# Side-chain changes in a nanobody designed against ribosomal protein bS6

The starting design is a nanobody modelled against a largely helical face of small ribosomal subunit protein bS6 from an unclassified Spirochaetota bacterium.

Target sequence: MRAYEAVLIFRPEGDLLAGGREFVKTLFSGGGCKVLKEEDMGDRLLAYAVKKSKRGFYVFYELEAEPESIHAMDKALKLRNEILKYLFIRKEE

Starting nanobody: EVQLVESGGGLVQAGGSLRLSCVASGIIVEDHTMAWYRQPPGNERDWVATIDGSSLKYADSVKGRFTVSRDNAKNTLYLQMNSLEPEDTATYYCWDLLHNIWGQGTLVTVSS

This is the structural model for those sequences.
Amino acid sequence: MRAYEAVLIFRPEGDLLAGGREFVKTLFSGGGCKVLKEEDMGDRLLAYAVKKSKRGFYVFYELEAEPESIHAMDKALKLRNEILKYLFIRKEE
Amino acid sequence: EVQLVESGGGLVQAGGSLRLSCVASGIIVEDHTMAWYRQPPGNERDWVATIDGSSLKYADSVKGRFTVSRDNAKNTLYLQMNSLEPEDTATYYCWDLLHNIWGQGTLVTVSS
Repeated sequence: MRAYEAVLIFRPEGDLLAGGREFVKTLFSGGGCKVLKEEDMGDRLLAYAVKKSKRGFYVFYELEAEPESIHAMDKALKLRNEILKYLFIRKEE
Repeated sequence: EVQLVESGGGLVQAGGSLRLSCVASGIIVEDHTMAWYRQPPGNERDWVATIDGSSLKYADSVKGRFTVSRDNAKNTLYLQMNSLEPEDTATYYCWDLLHNIWGQGTLVTVSS
């Protein structure tokens, strides 16, 4: 298990936001992650449009996860229309 | 088309054992991150266990009692449940992480 920070940017539209957040909740639990912290950073204007959206809903996470789990989740996140962008950063050192 | 079909649920007395099966088609179980979830009556779906390659992870509530495994020749995921408690009563689902696909569920009822 390693410590990670993650920022996920969801489509901000009602049903897509709710669906995206539910998917990520399932993904982190089923991917074997321990969520240490989850902070809603809110709806924000993007520096440039992503998937035709000019705005995104930002959520910050602190996680414990295996590197292999991060790779599996990365592949799954790429398939989701509800997720505009995401970044995992390994903490430490 | 990806499909997951659970079976093996039923009524069992506390302290008993059951083995659940999840037969997959459209994916190769060996190559995928897969998990078991359960939904107790009137509650949200809770994570139970994950298998990813040789890595096995369990929720604290089931550690030492439940074992996830697979049979690659049958493309089947298993959940062996021992020392069952009434709190284990739930509909159990298998899940494929990559495609976000769920089975239909199999009901486990543990009587005191």

Residues are numbered sequentially along each chain, not by an antibody scheme. The nanobody's framework meets one target helix: Tyr37 hydrogen-bonds to target Ser29 and the backbone of Thr26 and Gly30, Glu44 forms a salt bridge with Lys25, and Trp47 and Trp102 rest on Ser29 and Thr26, respectively. CDR2 lies at the end of that helix, while CDR3 reaches across to a second helical stretch, from target Ala72 to Leu79.

All structures and binding changes come from computational prediction, with no laboratory measurement. Each candidate carries one nanobody mutation and is compared with the parent sequence, the best design up to that point.

## Thr33Leu

Thr33 in CDR1 only grazes target Gly30 and Ala72. Leucine here is predicted to impair binding severely. The candidate has no reliable placement on the target, so crowding by the larger side chain is only a possible explanation.

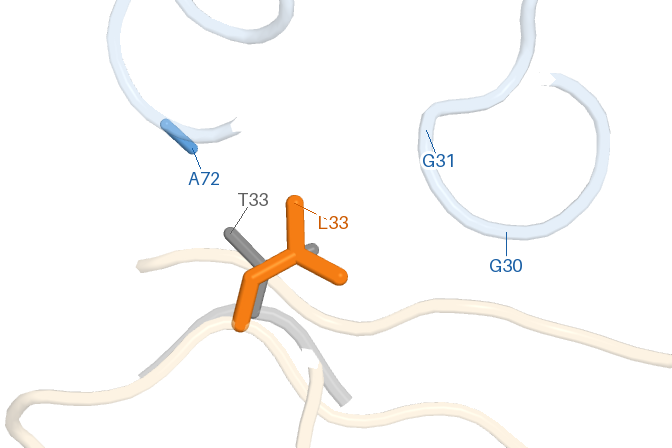
Thr33Leu near target Gly30, Gly31 and Ala72, with the old side chain gray, the new one orange and target residues blue. Here and below, any dashes link polar atoms that lie close in one sampled model; the text goes by what most predictions agree on, which may be fewer bonds.

## Leu98Gln

Leu98 in CDR3 lies against target Lys75 and Leu79. Changing it to glutamine greatly impairs predicted binding, and the complex becomes uncertain. A polar amide probably makes a poor partner for a leucine and the hydrocarbon stem of a lysine.

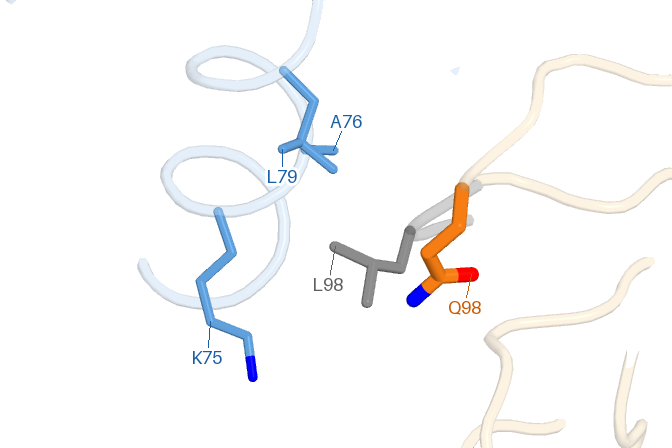
Leu98Gln beside target Lys75, Ala76 and Leu79.

## Leu98Phe

Phenylalanine offers the same target pair, Lys75 and Leu79, an aromatic ring in place of Leu98. The mutation is predicted to impair binding sharply. No dependable arrangement emerges, but the result suggests that hydrophobicity alone is insufficient here.

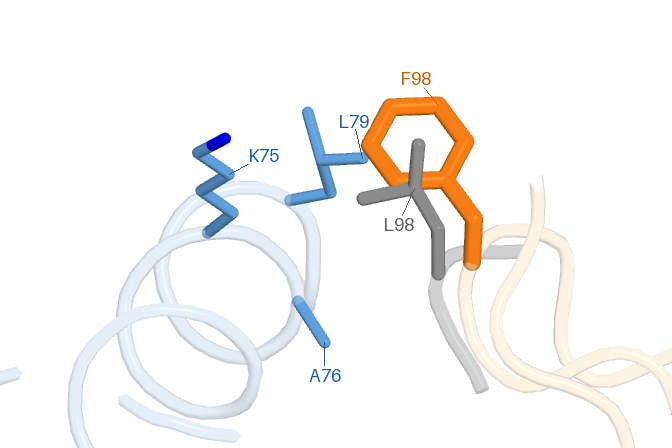
Leu98Phe with target Lys75, Ala76 and Leu79.

## Asn100Asp

Asn100 in CDR3 touches target Phe23, and aspartate keeps its shape while adding a negative charge. Predicted binding is heavily impaired. The new contacts cannot be assigned, though partly burying a charge beside an aromatic ring is plausibly costly.

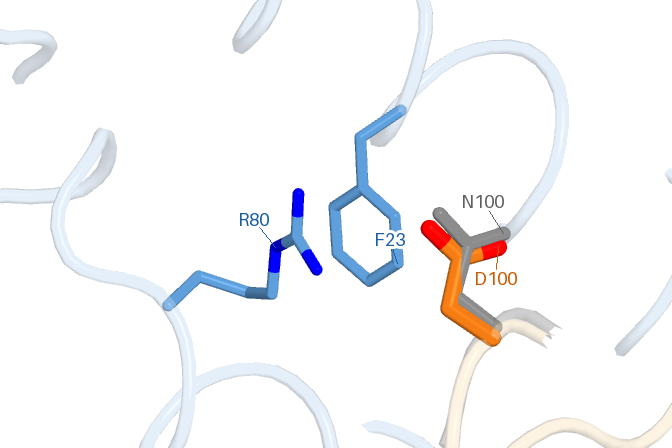
Asn100Asp overlaid on the parent's pose, near target Phe23 and Arg80.

## Thr50Phe

Thr50 in CDR2 sits against target Gly30 and hydrogen-bonds to its backbone. Phenylalanine is predicted to impair binding greatly, leaving no well-defined complex. The ring lacks threonine's hydroxyl and is probably too large for such a close approach.

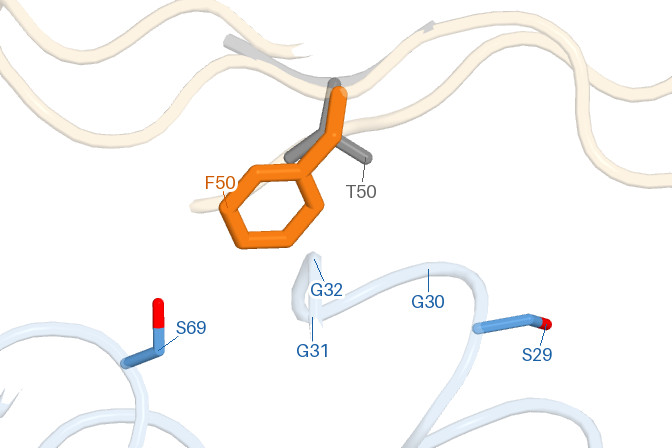
Thr50Phe overlaid on the parent's pose, with target Ser29 to Gly32 and Ser69.

## Trp95Tyr

Trp95 in CDR3 spans target Thr26, Leu27 and Gly30. With tyrosine, predicted binding is essentially unchanged, and the parent sequence is retained.

Tyr95 keeps only the Thr26 contact. Nanobody Leu97 leaves target Ala72 and Met73, Trp47 and Leu97 replace Tyr37 in packing against target Gly30, and Asn100 reaches target Arg80. These gains may offset the losses around the smaller ring.

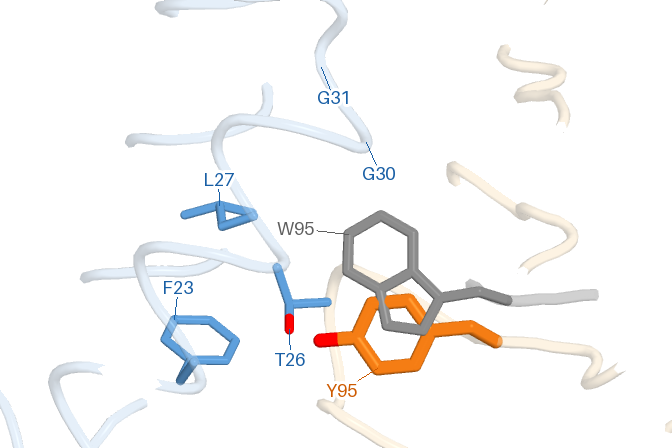
Trp95Tyr among target Phe23, Thr26, Leu27, Gly30 and Gly31.

## Trp95Gln

Glutamine puts a flexible amide where Trp95 covers target Thr26, Leu27 and Gly30. This is predicted to impair binding. Gln95 scarcely reaches Thr26, while neighbouring contacts shift much as they do with tyrosine. The difference between the two candidates therefore seems to lie in having an aromatic face against the helix.

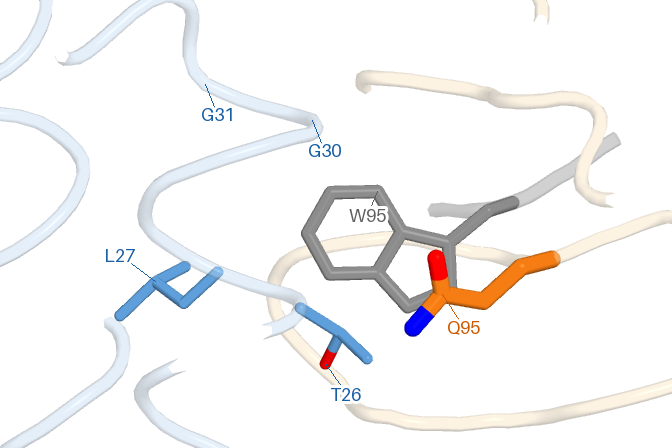
Trp95Gln facing target Thr26, Leu27, Gly30 and Gly31.

## Thr50Pro

Proline replaces Thr50, the hydrogen-bond partner of target Gly30, with a compact ring. The prediction is a severe impairment of binding, with no trustworthy docking geometry. Like phenylalanine, proline has no hydroxyl, and it may also distort the nanobody's strand.

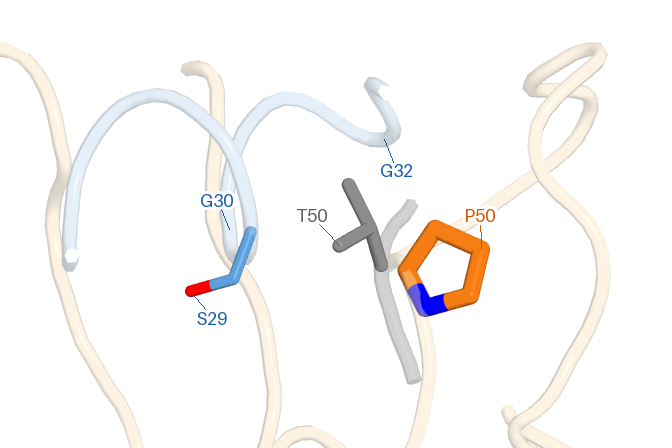
Thr50Pro superposed on the parent's pose, near target Ser29, Gly30 and Gly32.

## Trp95Arg

Arginine brings a long, positively charged side chain to Trp95's site on target Thr26, Leu27 and Gly30. It is predicted to impair binding drastically. The candidate's position is unresolved, but this uncharged patch likely offers little compensation for stripping water from a charge.

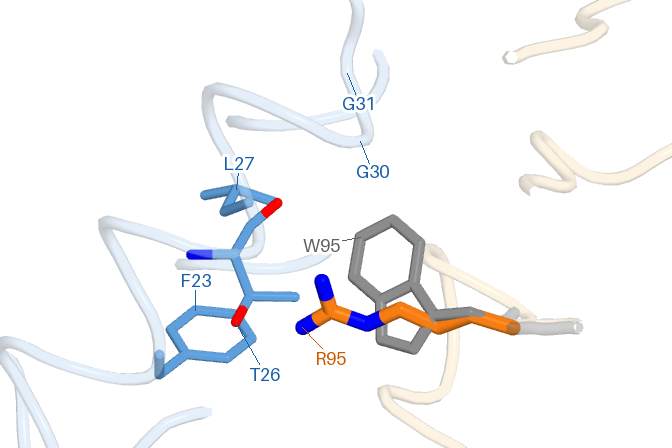
Trp95Arg superposed on the parent's pose, with target Phe23, Thr26, Leu27, Gly30 and Gly31.

## Ile28Thr

Ile28 in CDR1 makes no consistent contact with the target. Threonine is predicted to improve binding, and this candidate becomes the parent sequence. Thr28 has no lasting contact either, so the interface does not explain the gain. An indirect effect on loop conformation is possible.

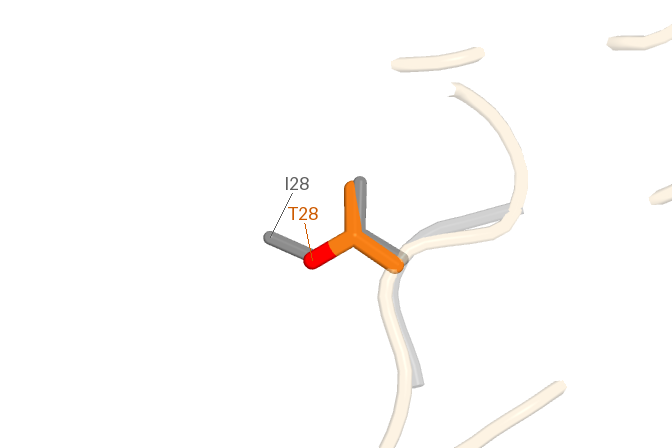
Ile28Thr, with no target residue near enough to be drawn.

## Leu98Ile

In the new parent sequence, Leu98 contacts target Lys75, Ala76 and Leu79. Its isomer isoleucine strongly impairs predicted binding. Only the Lys75 contact survives, suggesting that branching next to the backbone puts the hydrophobic bulk in the wrong place to cover this patch.

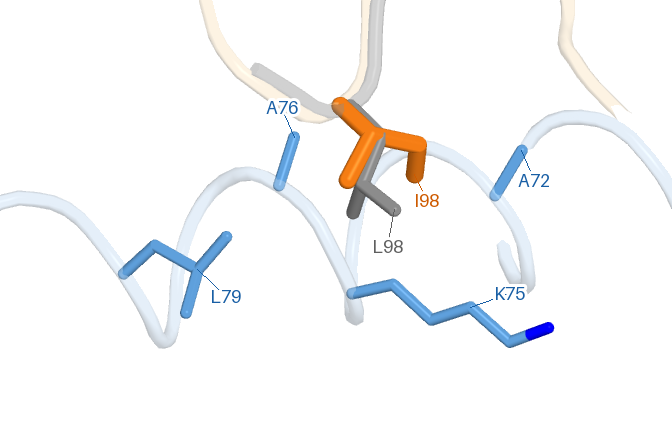
Leu98Ile alongside target Ala72, Lys75, Ala76 and Leu79.

## Asp52Gln

Asp52 in CDR2 makes marginal contact with target Glu68 and Ser69. Mutation to glutamine is predicted to improve binding and is carried forward. Gln52 lies against Glu68 and hydrogen-bonds to its backbone and to Ser69. The extra length probably brings these partners within reach, and removing a negative charge near Glu68 may also help.

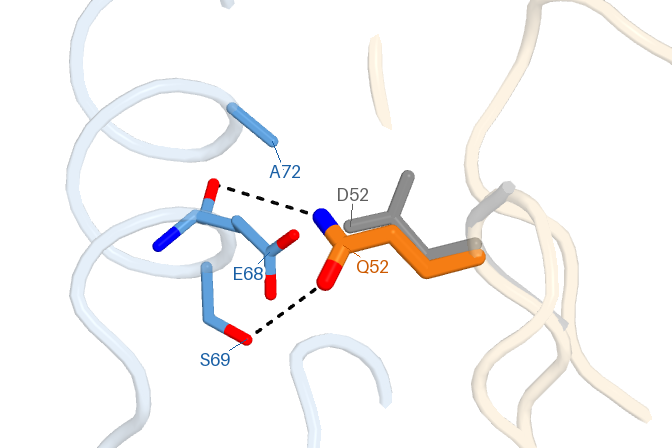
Asp52Gln near target Glu68, Ser69 and Ala72.

## Leu97Met

Leu97 in CDR3 bridges the two helices, touching target Leu27, Ala72 and Met73. Predicted binding improves with methionine, which joins Thr28 and Gln52 in the parent sequence. Met97 touches the same residues, so no new partner accounts for the gain. Its flexible, unbranched chain may fit the hydrophobic groove more closely.

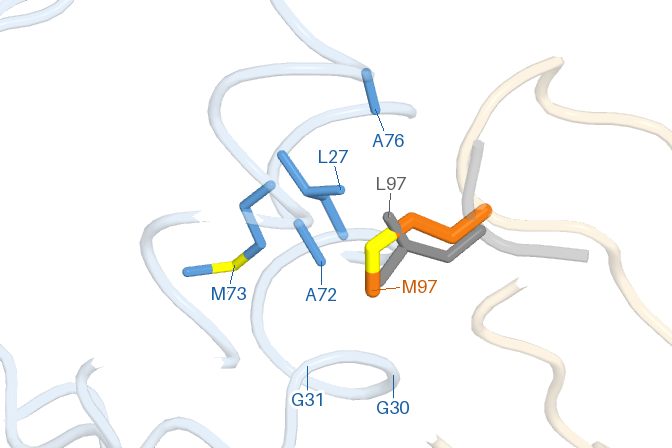
Leu97Met among target Leu27, Gly30, Gly31, Ala72, Met73 and Ala76.

## Thr33Leu

Leucine is now tested in the updated parent sequence, where Thr33 just brushes target Ala72. It is predicted to impair binding. Leu33 does settle against Ala72, showing that an added contact need not be a gain. The contacts leave the loss unexplained, although threonine may better support the local backbone.

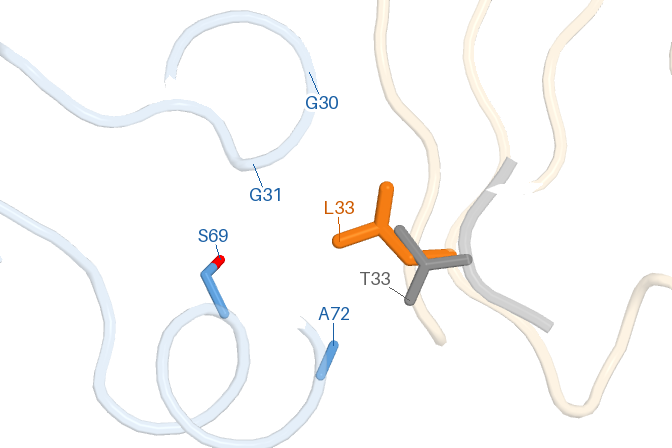
Thr33Leu with target Gly30, Gly31, Ser69 and Ala72.

## Asn100Trp

Tryptophan places a large ring system where Asn100 meets target Phe23. A large impairment of binding is predicted.

Trp100 touches target Phe23, Thr26 and Leu27. Nanobody Trp47 and Gln52 gain hydrogen bonds to the backbone of target Ser29 and Ser69, respectively, and Lys57 meets target Gly32. However, Trp95 loses its contact with Leu27, so the two tryptophans may be competing for the same surface.

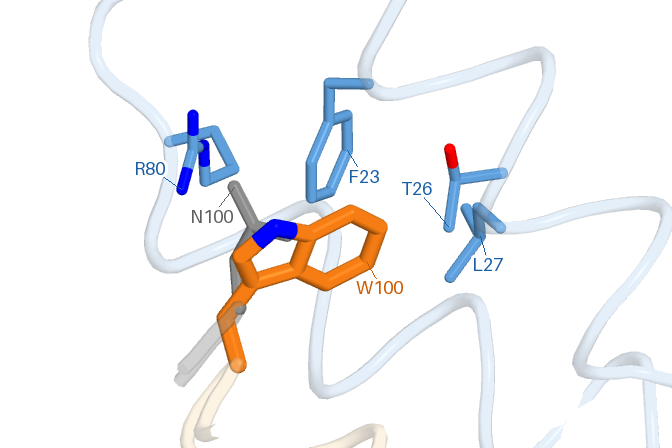
Asn100Trp beside target Phe23, Thr26, Leu27 and Arg80.

## Leu98Gln

Leu98 still rests on target Lys75 and Leu79 in the current parent sequence. Glutamine is predicted to impair binding in this background too. Gln98 only skims Lys75, Ala76 and Leu79, consistent with a loss of close nonpolar packing.

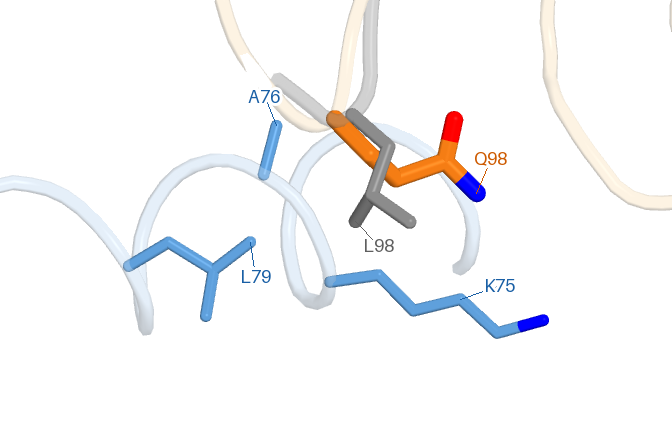
Leu98Gln near target Lys75, Ala76 and Leu79.

## Leu98Ala

Alanine trims Leu98, which covers target Lys75 and Leu79, to a methyl group. Predicted binding is impaired. Ala98 makes only faint contact with Ala76 and Leu79 and is apparently too short to fill the site.

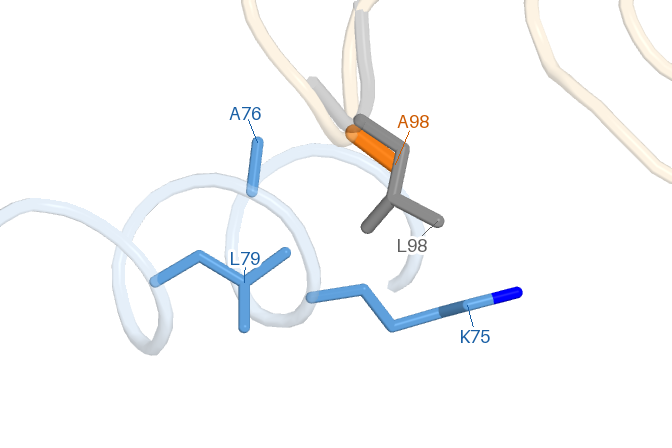
Leu98Ala facing target Lys75, Ala76 and Leu79.

## Ser55Thr

Ser55 in CDR2 has no persistent partner on the target. Threonine leaves predicted binding about level and is not adopted. Thr55 likewise forms no stable contact, so its added methyl group probably has little to act on.

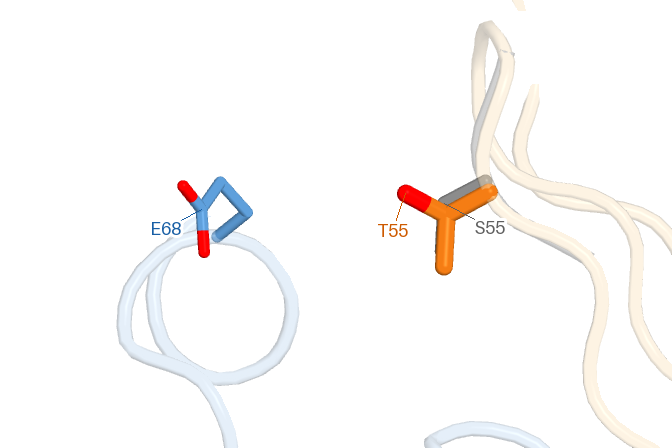
Ser55Thr with target Glu68.

## The resulting design

The best design combines Ile28Thr, Asp52Gln and Leu97Met. Together these mutations are predicted to improve binding greatly over the starting design, and the interface is modelled with confidence.

Final nanobody: EVQLVESGGGLVQAGGSLRLSCVASGITVEDHTMAWYRQPPGNERDWVATIQGSSLKYADSVKGRFTVSRDNAKNTLYLQMNSLEPEDTATYYCWDMLHNIWGQGTLVTVSS

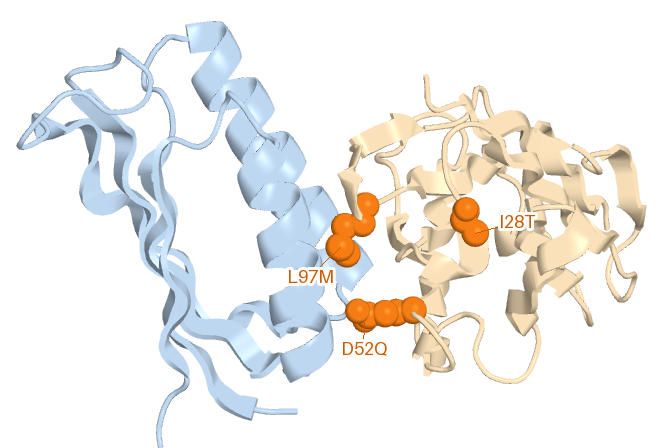
The final complex, with the target pale blue, the nanobody pale orange and the mutated side chains as orange spheres.

## What the target wants from a binder

The predictions favor a closely fitted hydrophobic CDR3 across the two target helices. Nanobody position 95 calls for an aromatic ring against target Thr26, with tryptophan and tyrosine performing similarly. Methionine is preferred to leucine at 97, between target Leu27, Ala72 and Met73. At 98, leucine suits target Lys75 and Leu79 better than any replacement tested.

Around this core, the favored residues are neutral and polar: Thr50 and Gln52 hydrogen-bond to the backbone of target Gly30 and Glu68, and Asn100 sits against target Phe23. Threonine is also preferred at 28 and 33, for reasons the contacts do not reveal. Framework Tyr37, Glu44, Trp47 and Trp102 complete the interface along target Lys25 to Gly30, although alternatives to them are untested.

The predictions argue against arginine or glutamine at 95, aspartate or tryptophan at 100, phenylalanine or proline at 50, leucine at 33, and changes in size, branching or polarity at 98. On this surface, fit appears to matter more than simply touching additional residues.